# Substitutions in a minibinder against FMN reductase

The surface this binder covers centres on a target helix bearing two aromatic side chains flanked by charged residues, and extends to a neighbouring pair of strands and a second helix. The target is the NADPH-dependent FMN reductase of a Methylococcales bacterium, and the minibinder has 64 residues. All structures and outcomes here are computed predictions, untested in the laboratory.

Target sequence: MSHVVAIAGSISANSKSNELLKFALWHVEASGFSTKIFSLRDMLSNILLADTAKENLYLKQVTEHLNRADAVIISIPFSKATNRSALKIFLEFLPKKALAGKIVLAIATGESQGHLLTINEVLKPVLLELGAIQVLGGLYVSEEQVERDKRGQLLLDKNAQFRFDEKVGELEGKLLQQLDRVAV

Starting binder: MSFLRMLRVMFRLERRGKARLLRHRRDDDDDDDTETYIFLYRNSIFTITRRGDETYFRIEDLDD

Here is the predicted structure of the unmutated complex.
């Protein structure tokens, strides 16, 4: 069974990018893949607030799931520097070549499309250094395309809805292609 | 990400015994036809709401 790991890149409990990530992962799971999610908030709890033994167990779990994974989905709340710094630190804790042989899909939110375009300058070099073989064109959603109502629910504009479905479908399609080649 | 697509995902997970439908509501208002589904999955509450032709959603962790 193909395995997909998600990395939720916000430390905020109510992050828009983390909610988009969770649904992407559940969509993938509903399509028949096994999944695991790790969050930067949990990372901070297990690495910065825990003793060394707990930290080592957490990083071992992350590494074991990544070794099984055929794909990684990463959510990036690009508009907040503390989240970007924490995400970079988390990725730097990973072993060299942790993304070797893996397809990577980035889901990013930011203040404007111009800010979202700089993700390639910041994140892509780190992903390539970790050995990623394919980085799917990112799903970039501006703050204008995803709004939160009075009850805390998200409204995603129609263009962003289409792009979301397109990118998750692309990931699933590439995963199925890998299975077909191996199954022969 | 339409209302129907989100429901399709969650009902598929429910058929596998992984997700659980907690509530389905439809509010009768002539000007605001609103329909809401609430699911429990992986220690999270997934609320999916249709208002007219717009889809709203929230995924909320119970650990918080």
């Amino acid at each position: 069974m193909s395995h997909v790991v998600a990395i939720a890149g916000s430390i905020s409990a109510n992050s828009k990018s983390n909610e988009l990530l969770k649904f992407a992962l559940w969509h993938v799971e509903a399509s028949g893949f096994s999944t695991k999610i790790f969050s930067l908030r949990d990372m901070l709890s297990n690495i910065l607030l825990a003793d060394t033994a707990k930290e080592n167990l957490y990083l071992k779990q992350v590494t074991e799931h990544l070794n099984r994974a055929d794909a990684v989905i990463i959510s990036i709340p690009f508009s907040k520097a503390t989240n970007r710094s924490a995400l970079k630190i988390f990725l730097e804790f990973l072993p060299k070549k942790a993304l070797a042989g893996k397809i990577v899909l980035a889901i990013a939110t930011g203040e404007s499309q111009g800010h979202l375009l700089t993700i390639n300058e910041v994140l892509k070099p780190v992903l390539l250094e970790l050995g990623a073989i394919q980085v799917l064109g990112g799903l970039y959603v501006s703050e204008e395309q995803v709004e939160r109502d009075k009850r805390g629910q998200l409204l995603l504009d129609k263009n962003a809805q289409f792009r979301f479905d397109e990118k998750v479908g692309e990931l699933e399609g590439k995963l199925l292609q890998q299975l077909d080649r191996v199954a022969v | 990400m339409s209302f129907l697509r989100m429901l399709r995902v969650m009902f598929r997970l429910e058929r596998r015994g992984k997700a659980r439908l907690l509530r389905h509501r439809r509010d009768d208002d002539d000007d605001d036809d609103t329909e809401t589904y609430i699911f429990l999955y992986r220690n999270s509450i997934f609320t999916i709401t249709r208002r007219g032709d717009e889809t709203y959603f929230r995924i909320e962790d119970l650990d918080d």

Each round alters the parent, meaning the best design so far. Substitutions are always in the binder.

## Round 1: I59V

Binder I59, in strand 4, rests against target E19, K22, F23 and W26, and its backbone hydrogen-bonds to E19. What does valine do here?

Result: The variant is predicted to bind far worse, and the parent stays. No reliable bound arrangement emerges. Valine is only one carbon smaller, which suggests that this site needs isoleucine's full reach.

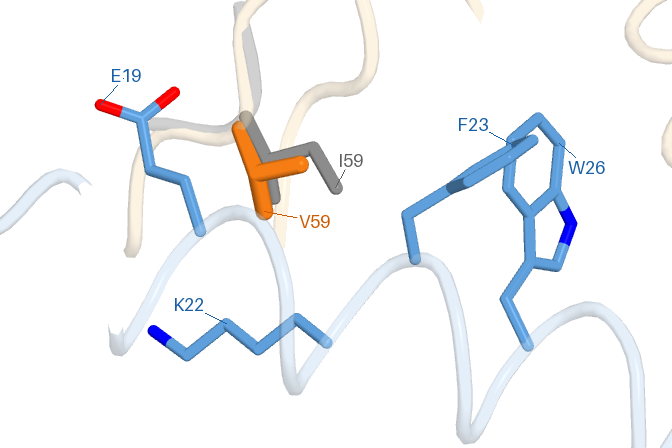
I59V beside target E19, K22, F23 and W26, with the old side chain gray, the new one orange and target residues blue. Only one of the repeated predictions is pictured each time, with dashes for its possible hydrogen bonds; the text follows the consensus of the predictions, so the two can differ.

## Round 2: R42S/E54M

Binder loop residue R42 forms a salt bridge with target E29, while E54 in strand 4 touches target L155. What follows from removing both charges?

Result: The pair is predicted to be strongly deleterious and is dropped. The binder cannot be placed with confidence. Losing a positive partner for target E29 may contribute, but the two effects cannot be separated.

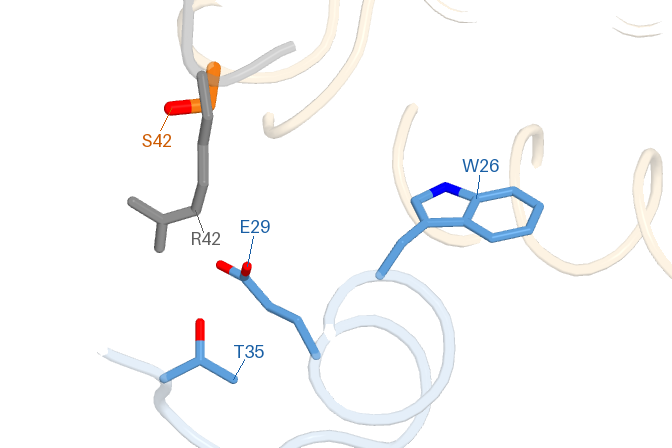
R42S with target W26, E29 and T35.

## Round 3: F57Y/I59V

In strand 4, binder F57 lies against target L154 and pairs with its backbone, while binder I59 meets the aromatic helix. How do tyrosine and valine fare together?

Result: Predicted binding is much worse, so neither is kept. The model finds no convincing complex. I59V did this alone, so little can be learned about the tyrosine.

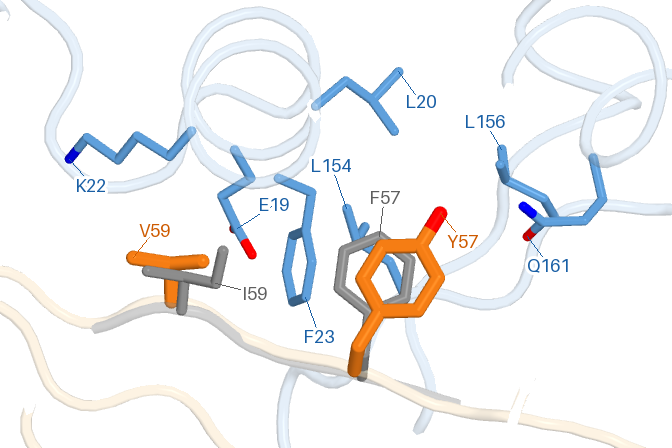
F57Y/I59V near target E19, K22, F23, L154 and L156.

## Round 4: M1L

The binder's first residue nestles among target F23, L156, Q161 and F164, with a backbone hydrogen bond to target D165. How does leucine compare?

Result: It is predicted to bind worse, and methionine remains. Leucine keeps these contacts except Q161, and binder D53 loses its backbone hydrogen bond to target K158. The flexible, unbranched methionine probably fits this hollow more closely.

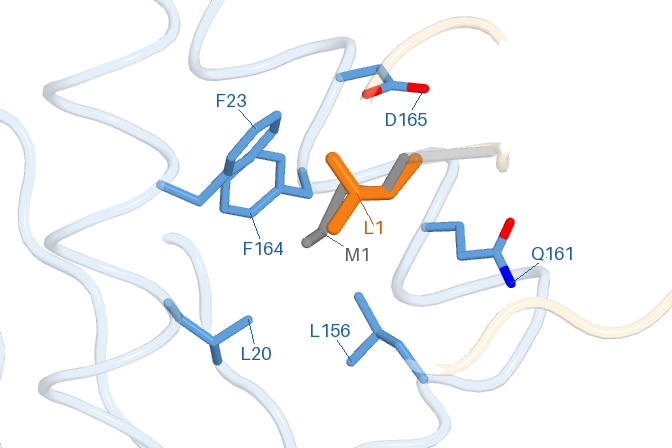
M1L among target F23, L156, Q161, F164 and D165.

## Round 5: L13A/D64E

L13 on the binder's helix contacts target E29 and A30, whereas the binder's terminal D64 has no steady partner. What happens when one shrinks and the other lengthens?

Result: The variant is predicted to bind far worse and is set aside. Its position on the target is uncertain. Lost leucine packing is the likelier cause, though this round does not isolate it.

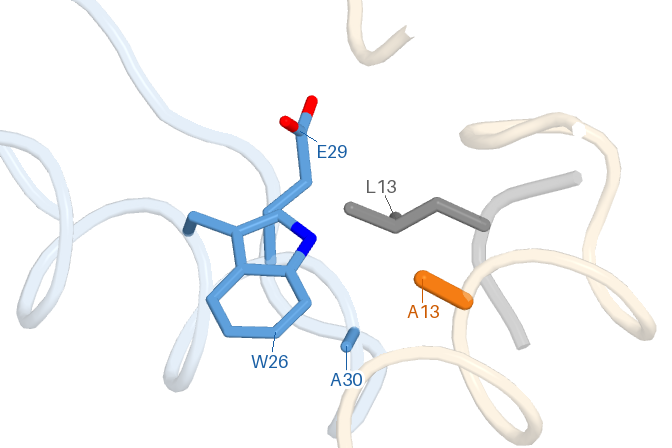
L13A facing target W26, E29 and A30.

## Round 6: F46Y/D64N

Binder F46, in strand 3, sits against target F23 and W26, and binder D64 makes no lasting contact. What comes of adding a hydroxyl to one and neutralising the other?

Result: The combination is predicted to be highly deleterious, leaving the parent in place. Binder Y46 keeps target W26 but loses F23. Other contacts rearrange, with binder V9 also leaving target F23 and binder F57 reaching it. The hydroxyl may suit this nonpolar patch poorly, although D64N could contribute.

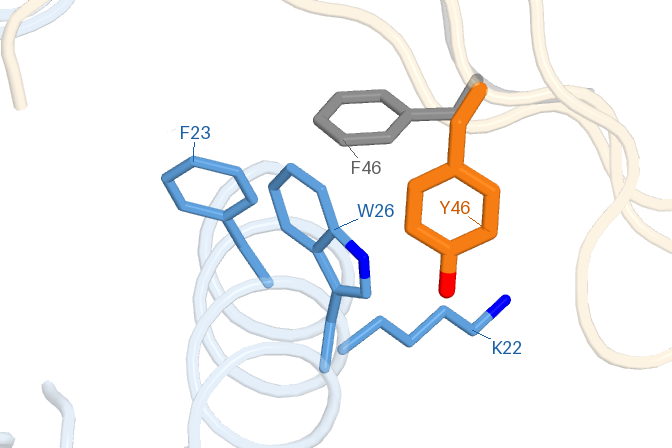
F46Y with target K22, F23 and W26.

## Round 7: E54D

Binder E54 leans on target L155 from strand 4. Does a shorter acid make a difference?

Result: The substitution is predicted to be neutral and is not adopted. Aspartate still touches target L155, so that contact apparently does not need glutamate's length.

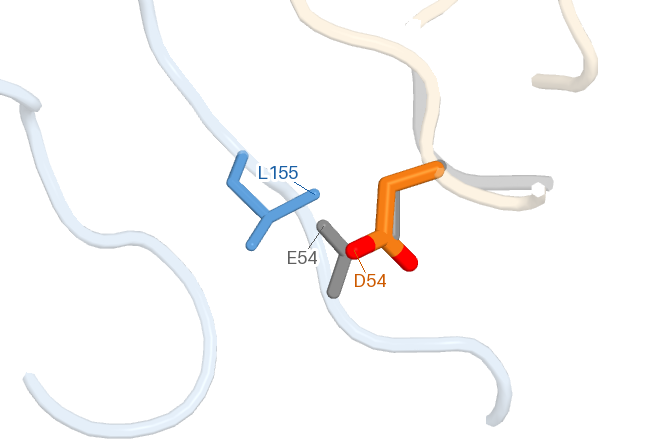
E54D beside target L155.

## Round 8: R16E/F57L

Binder R16, on the helix, hydrogen-bonds to the backbone of target E29 and A30 and touches A30. Binder F57 pairs with target L154. What do a charge reversal and a smaller hydrophobe bring?

Result: Predicted binding is about the same, and the parent is retained. The binder shifts: its E16 has no steady contact, while its L57 meets target F23 and L156 and pairs with the L156 backbone. Binder M1 and M6 gain target W26, but binder R5 loses its salt bridge to target D165. Gains and losses may cancel.

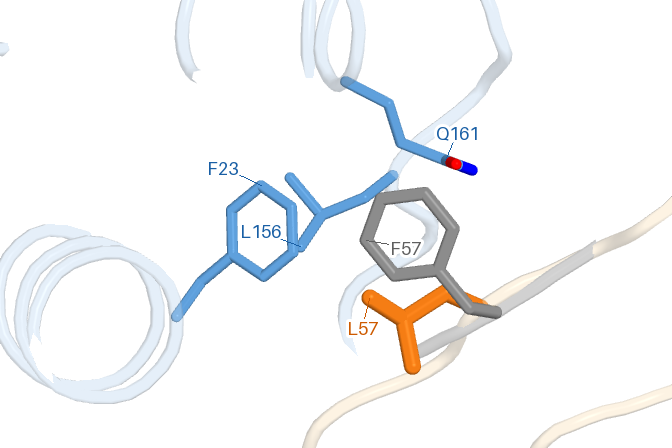
F57L near target F23, L156 and Q161, with the old binder overlaid on the new pose.

## Round 9: F46Y/R58K

Binder F46 contacts target F23 and W26. In strand 4, binder R58 hydrogen-bonds to the target R151 backbone, touches target G152 and Q153, and lies near the like-charged target R148. How does this pair of substitutions perform?

Result: It is predicted to bind much worse and is discarded. Both new residues keep the old packing, and lysine keeps the hydrogen bond. However, binder V9 loses target F23 and H27, and binder R12 loses target A30. Both F46Y variants thus lose helix contacts, implicating tyrosine without isolating it.

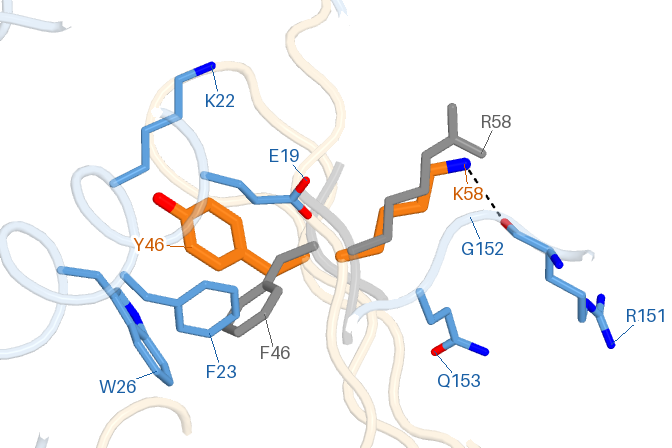
F46Y/R58K with target F23, W26, R151, G152 and Q153.

## Round 10: R16Y/D64W

Binder R16 reaches the backbone of target E29 and A30, while binder D64 lacks a regular partner. What is the effect of two aromatic replacements?

Result: They are predicted to be strongly deleterious, and neither survives. No trustworthy complex is modelled. Arginine was dispensable in round 8, alongside F57L, so the added bulk at either position may matter more than its loss.

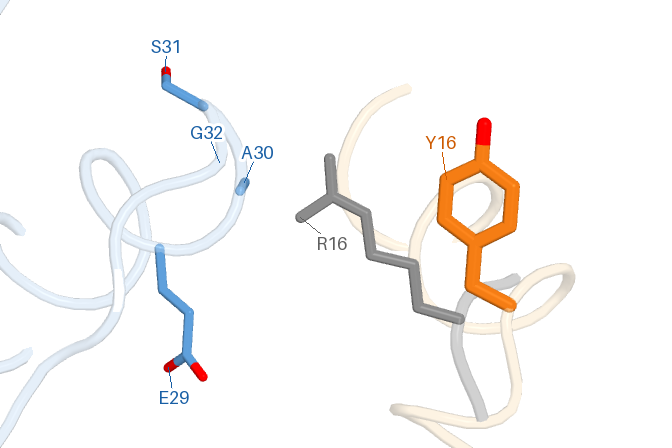
R16Y near target E29, A30, S31 and G32.

## Round 11: L13V

Binder L13 lies across target E29 and A30. How does another branched hydrophobe serve here?

Result: The valine variant is predicted to bind far worse, so leucine stays. As with L13A/D64E, the binder has no dependable placement. Both replacements are shorter, suggesting that reach matters, and valine also favours helices less.

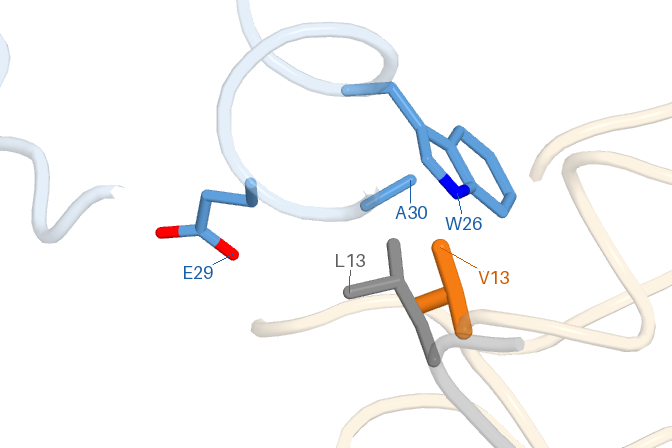
L13V facing target W26, E29 and A30.

## Round 12: R12K/F46L

Binder R12 touches target A30 from the helix, and binder F46 meets target F23 and W26. What do lysine and leucine change?

Result: The pair is predicted to be beneficial and becomes the parent. Both positions keep their contacts, and binder F57 gains target L156. Leucine may fit the aromatic pair more comfortably than a ring does, but the credit cannot be divided between the substitutions.

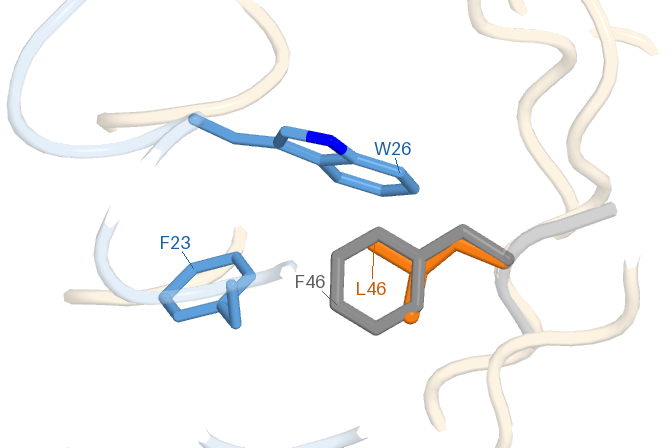
F46L against target F23 and W26.

## Round 13: V9P/F57Y

Binder V9, within the helix, contacts target F23 and H27. Binder F57 now touches target L154 and L156. How do proline and tyrosine fare?

Result: Much worse binding is predicted, and the parent stands. The bound geometry is unresolved. Proline lacks a backbone NH and probably disrupts the helix, while tyrosine may add a penalty by placing a hydroxyl among leucines.

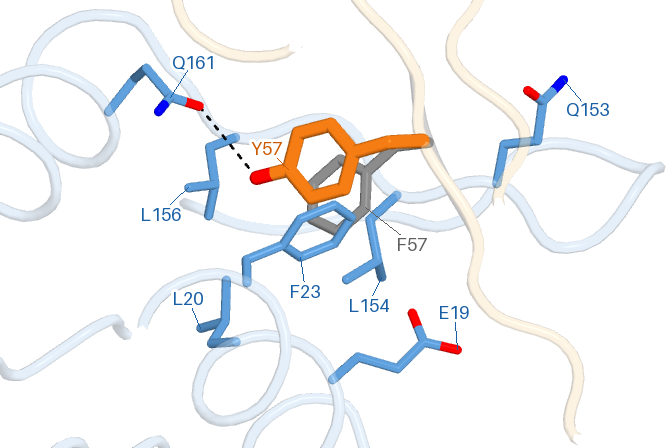
F57Y among target L20, F23, L154 and L156.

## Round 14: D30G/Y41K

Binder D30 sits in a loop with no steady target contact. In strand 2, binder Y41 rests on target W26 and E29 and hydrogen-bonds to E29. What happens with glycine and lysine?

Result: This variant is predicted to bind better, and both substitutions carry forward. Binder K41 lies along target W26 and forms a salt bridge with target E29, replacing the one from binder R42. Lysine's hydrocarbon stem and charged tip plausibly explain the gain, though G30, still without a partner, could act indirectly.

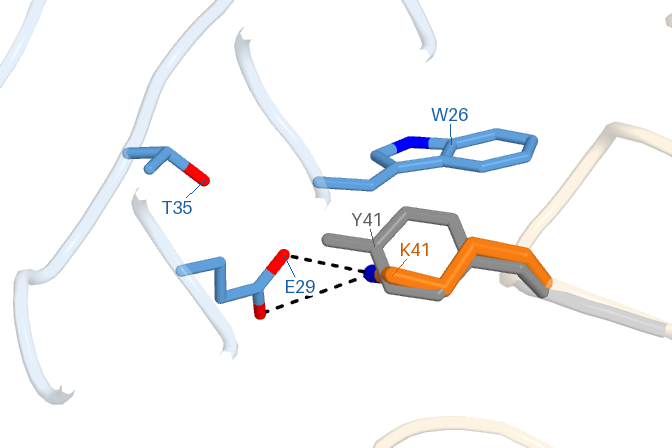
Y41K with target W26, E29 and T35.

## Round 15: K41Q

Binder K41 touches target W26 and pairs its charge with target E29. How does glutamine compare?

Result: The substitution is predicted to be deleterious, so lysine remains. Glutamine still touches target W26 and hydrogen-bonds to both residues. Binder R42 regains its salt bridge to target E29, while binder R16 loses its bond to that residue's backbone. A positive charge at position 41 seems worth more than neutral hydrogen bonds.

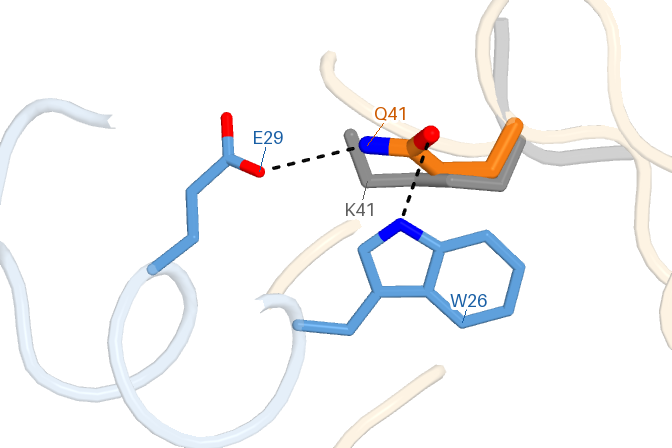
K41Q beside target W26 and E29.

## Round 16: S44D

Binder S44, in strand 3, touches target W26. What does an acid do here?

Result: The variant is predicted to bind better and becomes the parent. Binder D44 contacts target W26 and K22, taking over the K22 salt bridge from binder D61, and binder V9 gains target W26. A charge pair right beside the aromatic patch may help secure the packing.

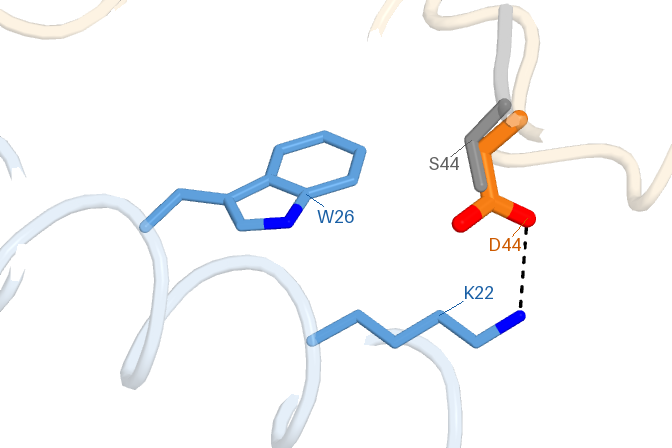
S44D with target K22 and W26.

## The resulting design

The best design carries R12K/D30G/Y41K/S44D/F46L. It is predicted to bind far better than the starting binder, with a confidently modelled interface.

Final binder: MSFLRMLRVMFKLERRGKARLLRHRRDDDGDDDTETYIFLKRNDILTITRRGDETYFRIEDLDD

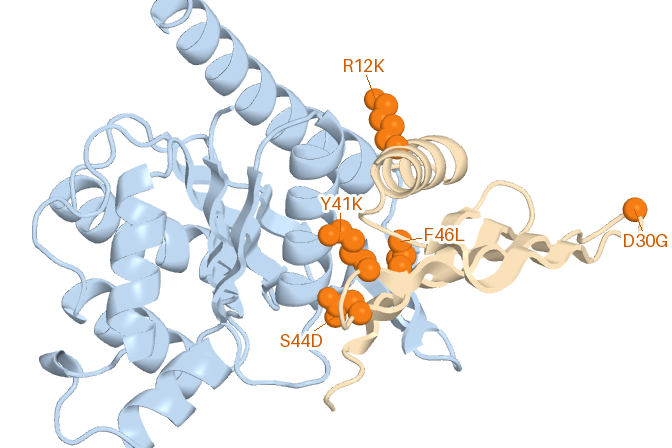
The whole final complex, with the target pale blue, the binder pale orange and side chains that differ from the start as orange spheres.

## What this target wants

The predictions favour closely fitted nonpolar side chains around target F23 and W26, supplied by binder M1, M6, V9, M10, L13, L46 and I59. Shape matters: single substitutions favour methionine over leucine at 1, leucine over valine at 13, and isoleucine over valine at 59.

Beside this patch, they favour complementary charges that also touch target W26: lysine at binder position 41 for target E29, and aspartate at 44 for target K22. Binder strand 4 pairs with the target backbone through a hydrophobic residue at 57, while position 54 accepts either acid.

The predictions argue against shortening binder positions 13 and 59 or swapping lysine 41 for glutamine. Tyrosine at 46 or 57, proline at 9, and the combinations R42S/E54M and R16Y/D64W also look best avoided, though that evidence comes only from paired substitutions.